Student: The target is a four helix bundle protein from Bacteroidota: MRICNLQYLPLHDGTRTTGRLKKYAYRIVKLTDALPNSMVSKIIKGQIIRAGFSAAANYRSACKGYTKKAFASKLAIAFEEIDESVFWLEVIVDIKLVSFTRVELLIREGEELTKILAQSLITANKAAPLRKG

The starting design is an 84-residue minibinder: MTEEEELEFLEKFFKSRPFRGLSPLGKIIKEDIDESDLFSILDVRLRRFLKRKAKYPEIYGDISEEEVKEFNKNLKKLIEERKK

Backbone model:
Amino acid sequence: MRICNLQYLPLHDGTRTTGRLKKYAYRIVKLTDALPNSMVSKIIKGQIIRAGFSAAANYRSACKGYTKKAFASKLAIAFEEIDESVFWLEVIVDIKLVSFTRVELLIREGEELTKILAQSLITANKAAPLRKG
Amino acid sequence: MTEEEELEFLEKFFKSRPFRGLSPLGKIIKEDIDESDLFSILDVRLRRFLKRKAKYPEIYGDISEEEVKEFNKNLKKLIEERKK
């Protein structure tokens, strides 16, 4: 486990990223309290909360993985979930459910987390054993 | 488009990687949700996916931009017809 984390994600960065994803999900919950009571808002609230916590949970699970395959599998899920959460934040702005200034910092954090997870996933998928297969 | 063909299209569309996760919209197309909100949601999804595809081709490079745009265009047509 620790060797896999050192290979794809430094242990310090992995611990920090886990905390950032959890905090990001909590900030999503707070944001959704500002959503109106429309049908589209109700659907978005359910989807973005699920995506935010799923990203955090799957990333934490990836860091606990025992194999390269388990790590990459969970990381791919976390990447798709963080990306989906930012998508919903952009929708919230575009259909004017909440102002951009209310969401801007959360979008920026989501994009940074997306970048971190994408780079880790690419690295994990490209990692080759010293011996050719 | 027959009802059966429409169902097959929607199922294929919402299982595709560019639009996976939008399956709740399949339910709300028939609901009292403003057409402009639905179009905005689809435009954001398309724009975001194309940006991610360009930035991370190692993850998304097997999906054609033209195919994604065509799926999005066909779904918009379906929404437009149902909201008439």

Where do they meet?

Tutor: Mostly along the target's helices. Binder helix 2 reaches target I43, Q47, E80 and F87. Helix 3 crosses target F87, V91 and I95 and the acidic D83, E90, D94 and E111. The following loop meets target F79, A118, L121 and I122. Every structure and binding effect here is computed, not measured.

Student: Are the binder substitutions I33→V, R48→Y and L75→Y together expected to enhance or reduce affinity?

Tutor: Expected to reduce it, so the starting design stays. In helix 3, Y48 gives up arginine's salt bridges to target D83, E90 and E111, though it hydrogen-bonds to D83 and lies against V86 and F87. Binder loop residue 33 still touches target V40, and position 75 in helix 4 has no lasting contact either way. No single substitution can be blamed.

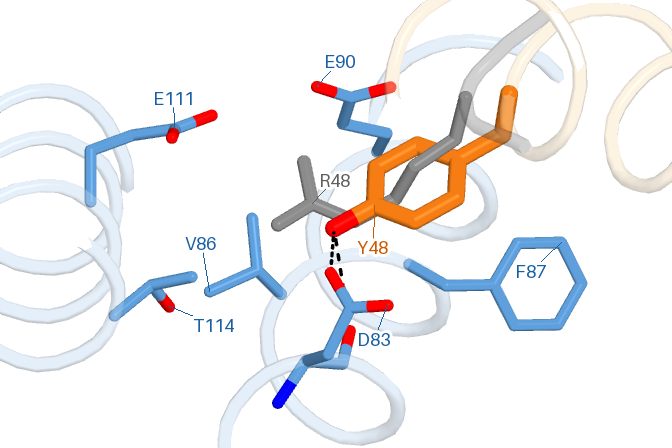
R48→Y beside target D83, F87, E90 and E111, with the old side chain gray, the new one orange and target residues blue. In every panel, a dashed line is a polar contact in that particular model; the discussion ignores those that don't recur across predictions.

Student: In what direction, if any, would R48→F alone move predicted binding?

Tutor: Upward, making this the best design so far. The same salt bridges go, and the ring rests against target D83, V86, F87 and E90. Binder K51 now pairs with target E90, binder R20 with target E81, and binder Y56 touches target T114. Covering the nonpolar V86 and F87 with a ring seems worth more than arginine's charge.

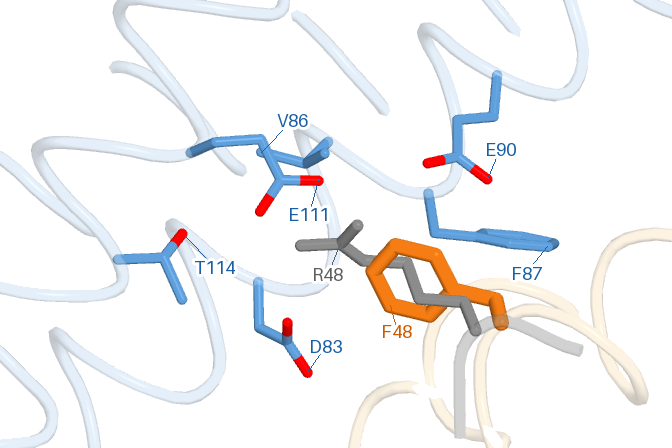
R48→F among target D83, V86, F87 and E90.

Student: With F48 carried forward, is I41→A a predicted gain, loss or neutral change?

Tutor: A large loss. I41 in binder helix 3 leans on target V91, and with alanine the complex has no reliable predicted arrangement. A methyl group is probably too small to fill that hydrophobic contact.

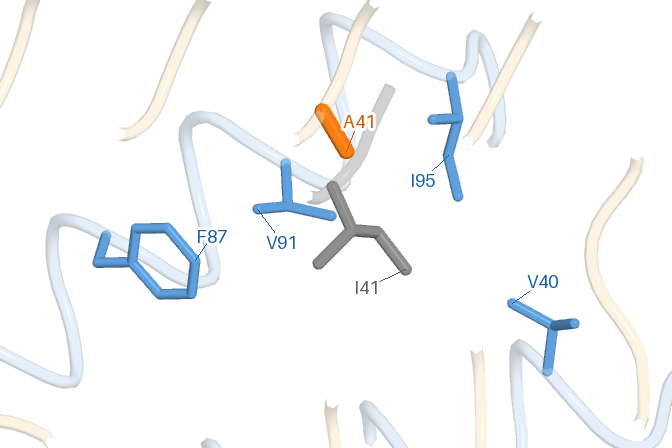
I41→A near target V40, F87, V91 and I95.

Student: Relative to the best design so far, would F48→A be expected to raise or lower binding?

Tutor: Lower it sharply, most likely. The ring that covers target V86 and F87 is gone, and the binder cannot be placed with confidence. That suggests phenylalanine contributes more than the mere absence of arginine.

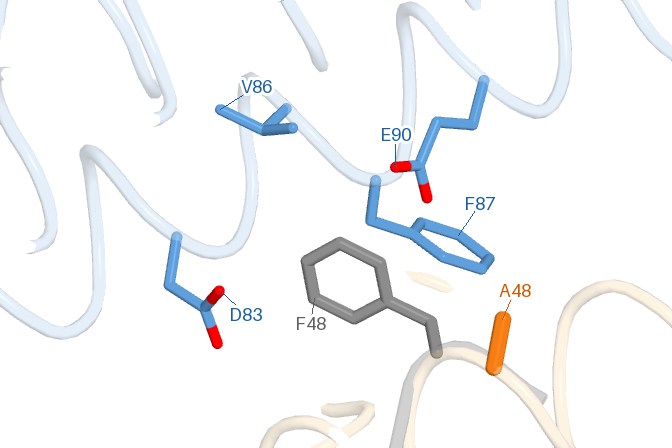
F48→A beside target D83, V86, F87 and E90.

Student: Is I28→N expected to enhance or reduce affinity?

Tutor: Expected to reduce it greatly. I28 in binder helix 2 sits against target I43, whereas the variant's placement is uncertain. Asparagine is similar in size but polar, so this contact probably needs hydrocarbon.

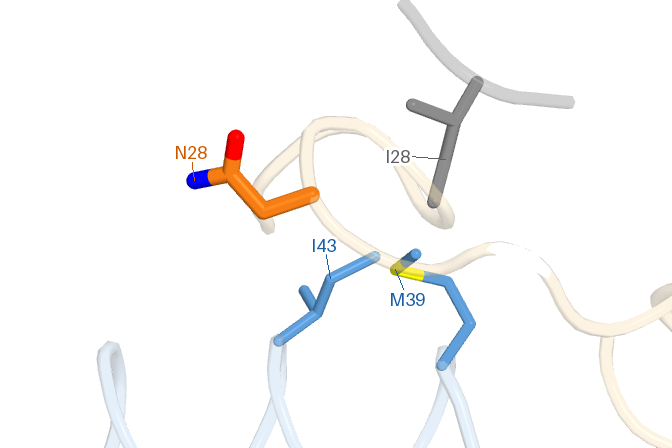
I28→N, overlaid on the earlier design's pose, near target M39 and I43.

Student: Which way would S40→T, R45→Y and K51→R move predicted binding?

Tutor: It stays about put, and they are not kept. All lie in binder helix 3. T40 makes fuller contact with target D94 and I95 than serine, Y45 still meets target F87, and R51 preserves the bridge to target E90. Binder F19 gains contact around target F87, while binder R20 loses target E81. The effects may be small or may cancel.

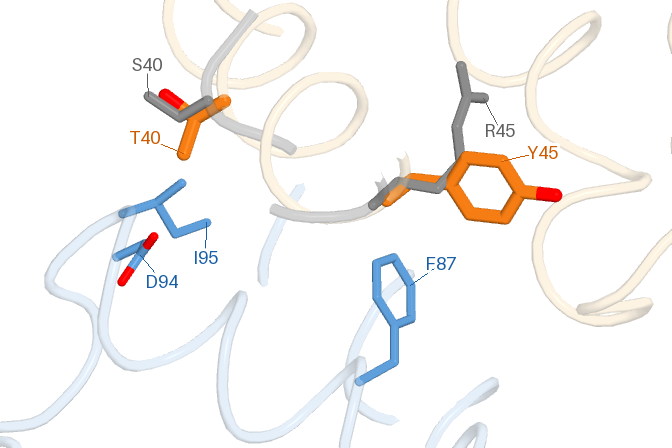
S40→T and R45→Y with target F87, D94 and I95.

Student: How would you label G21→F, I41→V and F48→R: gain, loss or neutral?

Tutor: A large predicted loss. In binder helix 2, glycine grazes target Q47, E84 and W88, but F21 finds no stable partner. Binder V41 still reaches target V91. R48 recovers its salt bridges, while binder K51 loses target E90 and binder Y56 loses target T114. Undoing F48 plausibly costs something, but the other substitutions may contribute.

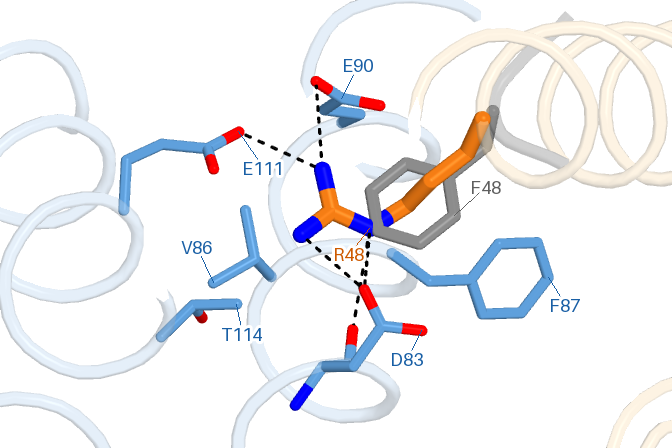
F48→R among target D83, F87, E90 and E111.

Student: Would L22→F, V44→Q and E58→L be expected to raise or lower binding?

Tutor: Lower it a great deal, most likely. Binder F22 keeps leucine's contacts with target F87 and W88, and loop residue 58 stays on target I122. In helix 3, valine touches target F87, E90, V91 and D94, but Q44 retains only D94. Binder R47 also loses its bridge to D94. Polar glutamine on a partly hydrophobic patch is my suspect, though it is not isolated.

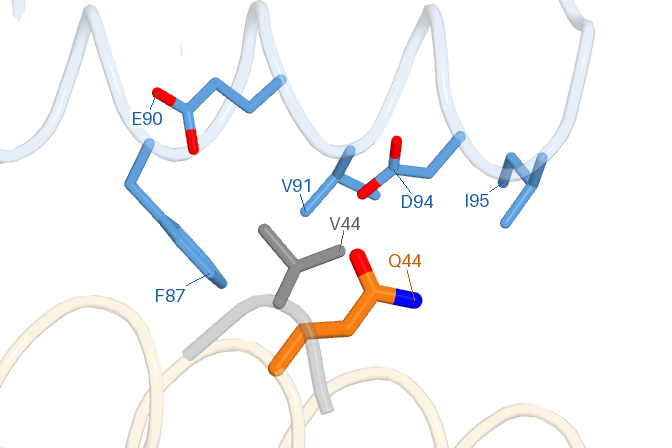
V44→Q near target F87, E90, V91 and D94.

Student: Is F48→K expected to enhance or reduce affinity?

Tutor: Expected to reduce it greatly, leaving no dependable binding geometry. Lysine could in principle pair with target D83 or E90, but it lacks a flat face for V86 and F87. Phenylalanine and even arginine have one, which may be the difference.

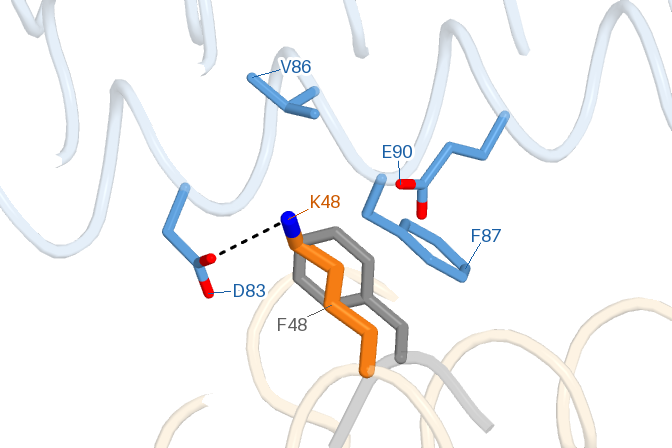
F48→K beside target D83, V86, F87 and E90.

Student: In what direction would L22→N move predicted binding?

Tutor: Steeply downward. L22 in binder helix 2 nestles against target F87 and W88, and with asparagine no clear docking emerges. A polar amide presumably makes a poor substitute against those rings.

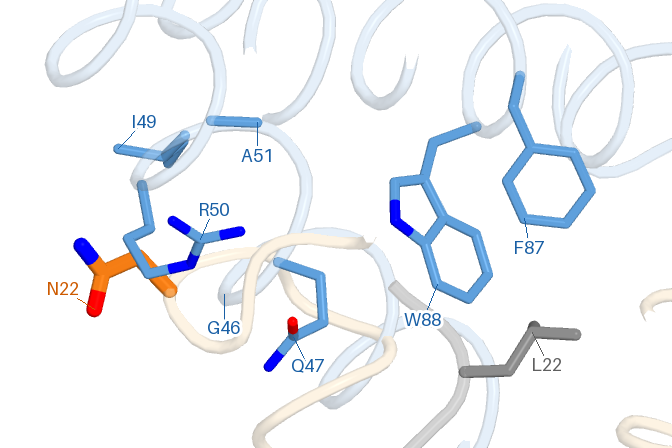
L22→N, overlaid on the earlier design's pose, near target Q47, F87 and W88.

Student: Is the variant with R45→K, R52→H and Y60→H a gain, a loss or neutral?

Tutor: A large predicted loss, with no trustworthy complex. Beforehand, binder R45 lies on target F87, R52 in helix 3 bridges target D83 and E111, and loop residue Y60 touches target F79 and hydrogen-bonds to D83. Histidine is shorter and mostly uncharged, so it may sustain neither role, but the effects cannot be separated.

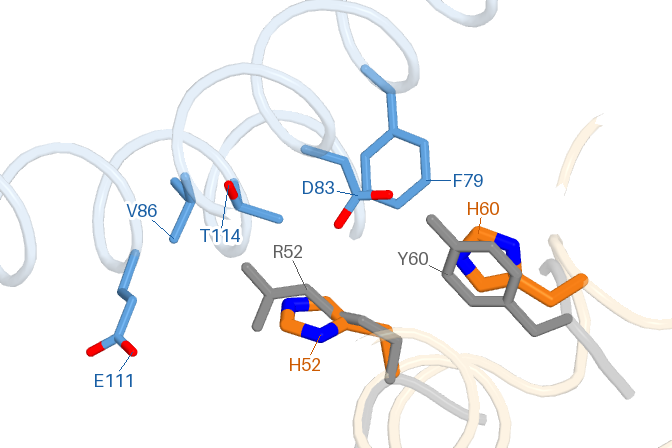
R52→H and Y60→H near target F79, D83 and E111.

Student: Would L25→F be expected to raise or lower binding?

Tutor: Lower it sharply, most likely, and the binder's position becomes uncertain. L25 in helix 2 has no persistent target contact in the best design so far, so contacts do not explain this. Leucine may help hold the binder's own shape.

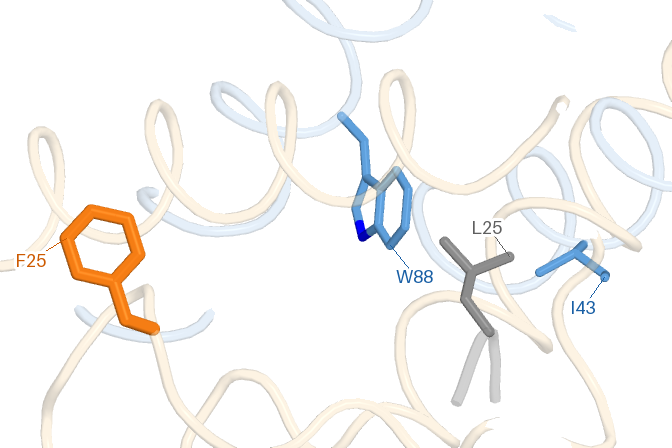
L25→F, overlaid on the earlier design's pose, near target I43 and W88.

Student: Is L22→V expected to enhance or reduce affinity?

Tutor: Expected to reduce it greatly, again without a convincing placement. Being hydrophobic is apparently not enough here. Valine is shorter than leucine and less suited to a helix, and may fall short of target F87 and W88.

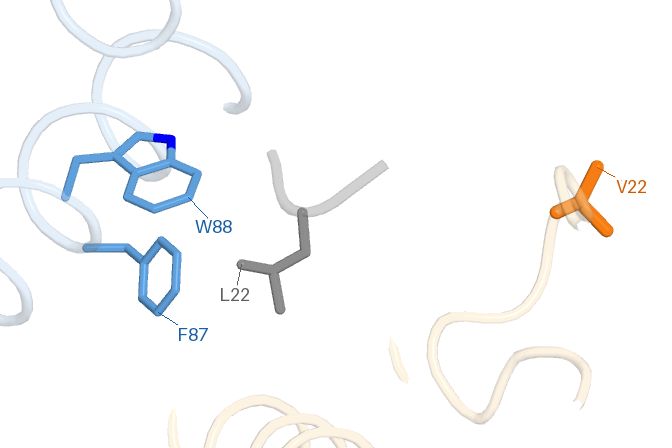
L22→V, overlaid on the earlier design's pose, beside target F87 and W88.

Student: Which way would L25→E, Y56→P and I59→N move predicted binding?

Tutor: Far downward, with no settled arrangement. In the binder's loop, Y56 had covered target T114, K115 and A118, and I59 target F79, A118, L121 and I122. Proline removes a ring and constrains the backbone, asparagine brings polarity to a hydrophobic patch, and glutamate puts a charge at binder position 25. Any could be responsible.

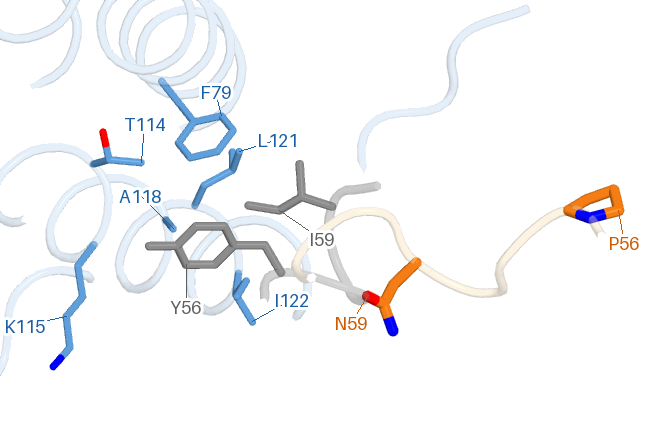
I59→N and Y56→P, overlaid on the earlier design's pose, near target F79, T114, A118 and I122.

Student: Gain, loss or neutral for L22→A, R47→V and R52→A?

Tutor: A large predicted loss, and the complex is poorly defined. Binder R47 can no longer bridge to target D94, nor R52 to target D83 and E111. Binder position 22 also shrinks, which could suffice given valine's result, so the bridges' own worth remains unclear.

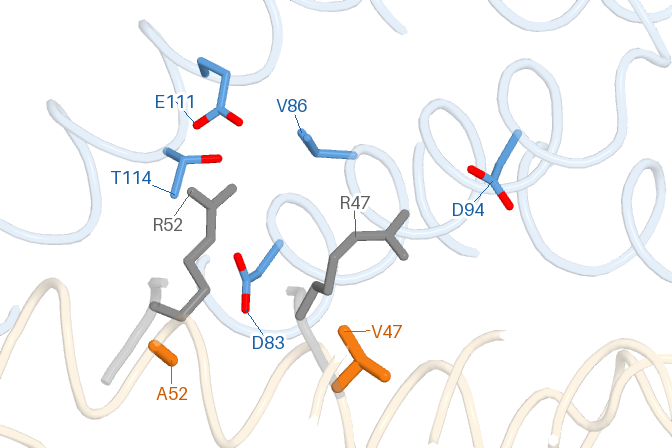
R52→A and R47→V, overlaid on the earlier design's pose, near target D83, D94 and E111.

Student: Would R17→K, R47→K and F48→Y be expected to raise or lower binding?

Tutor: Lower it, most likely. The lysines keep the charge, yet binder loop residue 17 lets go of target E80, and binder residue 47 of target D94. Y48 retains the ring contacts and hydrogen-bonds to target D83, while binder L22 slips off target W88. Both Y48 variants carry other substitutions, so tyrosine's own effect is unresolved.

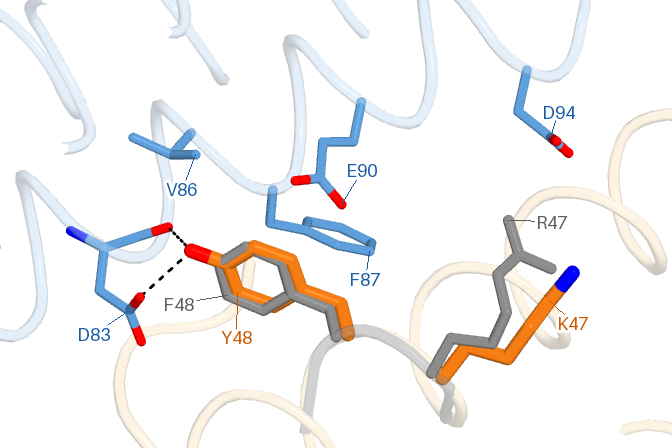
F48→Y and R47→K with target D83, F87, E90 and D94.

Student: Is R45→I expected to enhance or reduce affinity?

Tutor: Expected to reduce it greatly, although I45 still touches target F87. Binder R20 loses target E81, and binder K55 comes near the like-charged target K115. Those hints explain little, since the R20 bridge also vanishes in the neutral step containing Y45. Perhaps isoleucine's branching fits poorly here.

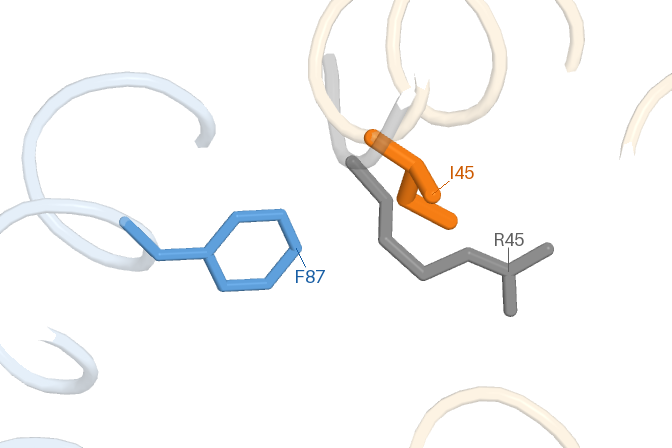
R45→I beside target F87.

Student: In what direction would G21→E, D37→I and K51→R move predicted binding?

Tutor: Upward, and all are kept. At the start of binder helix 3, aspartate only skims target V40 and I95, whereas I37 settles against V40. Binder R51 maintains the bridge to target E90. Binder E21 touches target E84 despite their like charges, and binder R20 loses target E81. The new hydrophobic contact is a plausible cause, as is a helix steadied by replacing glycine, but neither is isolated.

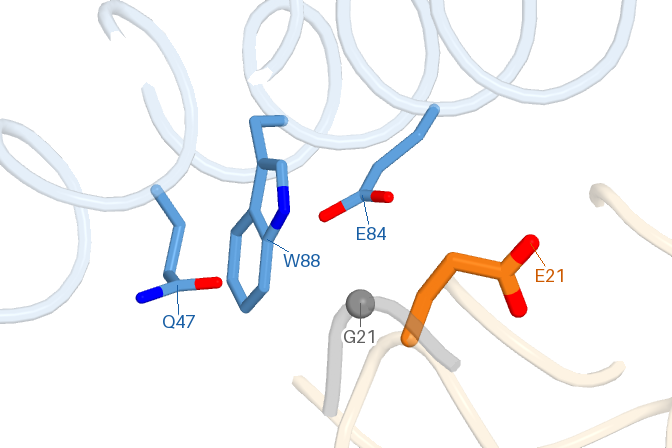
G21→E near target Q47, E84 and W88.

Student: Which design comes out best overall?

Tutor: That one, carrying G21→E, D37→I, R48→F and K51→R. Its interface is confidently modelled, and it is predicted to bind far better than the start.

Its sequence is: MTEEEELEFLEKFFKSRPFRELSPLGKIIKEDIDESILFSILDVRLRFFLRRKAKYPEIYGDISEEEVKEFNKNLKKLIEERKK

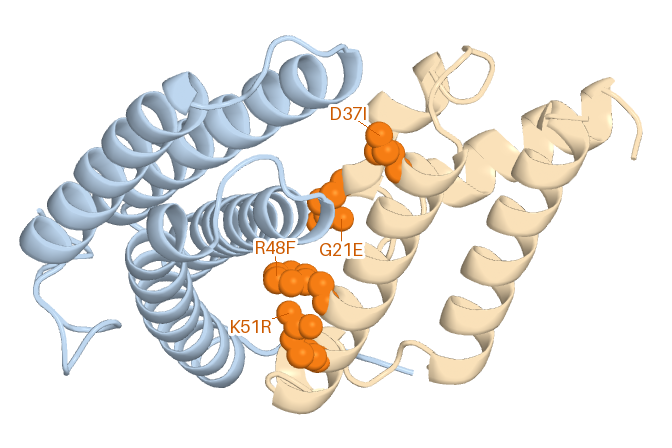
The final complex, with the target pale blue, the binder pale orange and side chains that differ from the start as orange spheres.

Student: So what does this target want from a binder?

Tutor: The predictions favor well-fitted hydrophobic side chains at the center: phenylalanine at binder position 48 over target V86 and F87, leucine at 22 against target F87 and W88, and isoleucines at 28 and 41 against target I43 and V91. They also favor keeping binder L25 and R45, for less evident reasons.

With support only from combined substitutions, they favor binder V44 on the central patch, I37 on target V40, and Y56, I59 and Y60 over the surface around target F79 and A118. Around the edge, binder arginines 47, 51 and 52 pair with target D94, E90, D83 and E111.

The predictions argue against shrinking the hydrophobic anchors or making them polar, against a positive charge in place of F48, and against assuming that a similar side chain will do: valine at binder position 22 and phenylalanine at 25 are each expected to weaken binding greatly.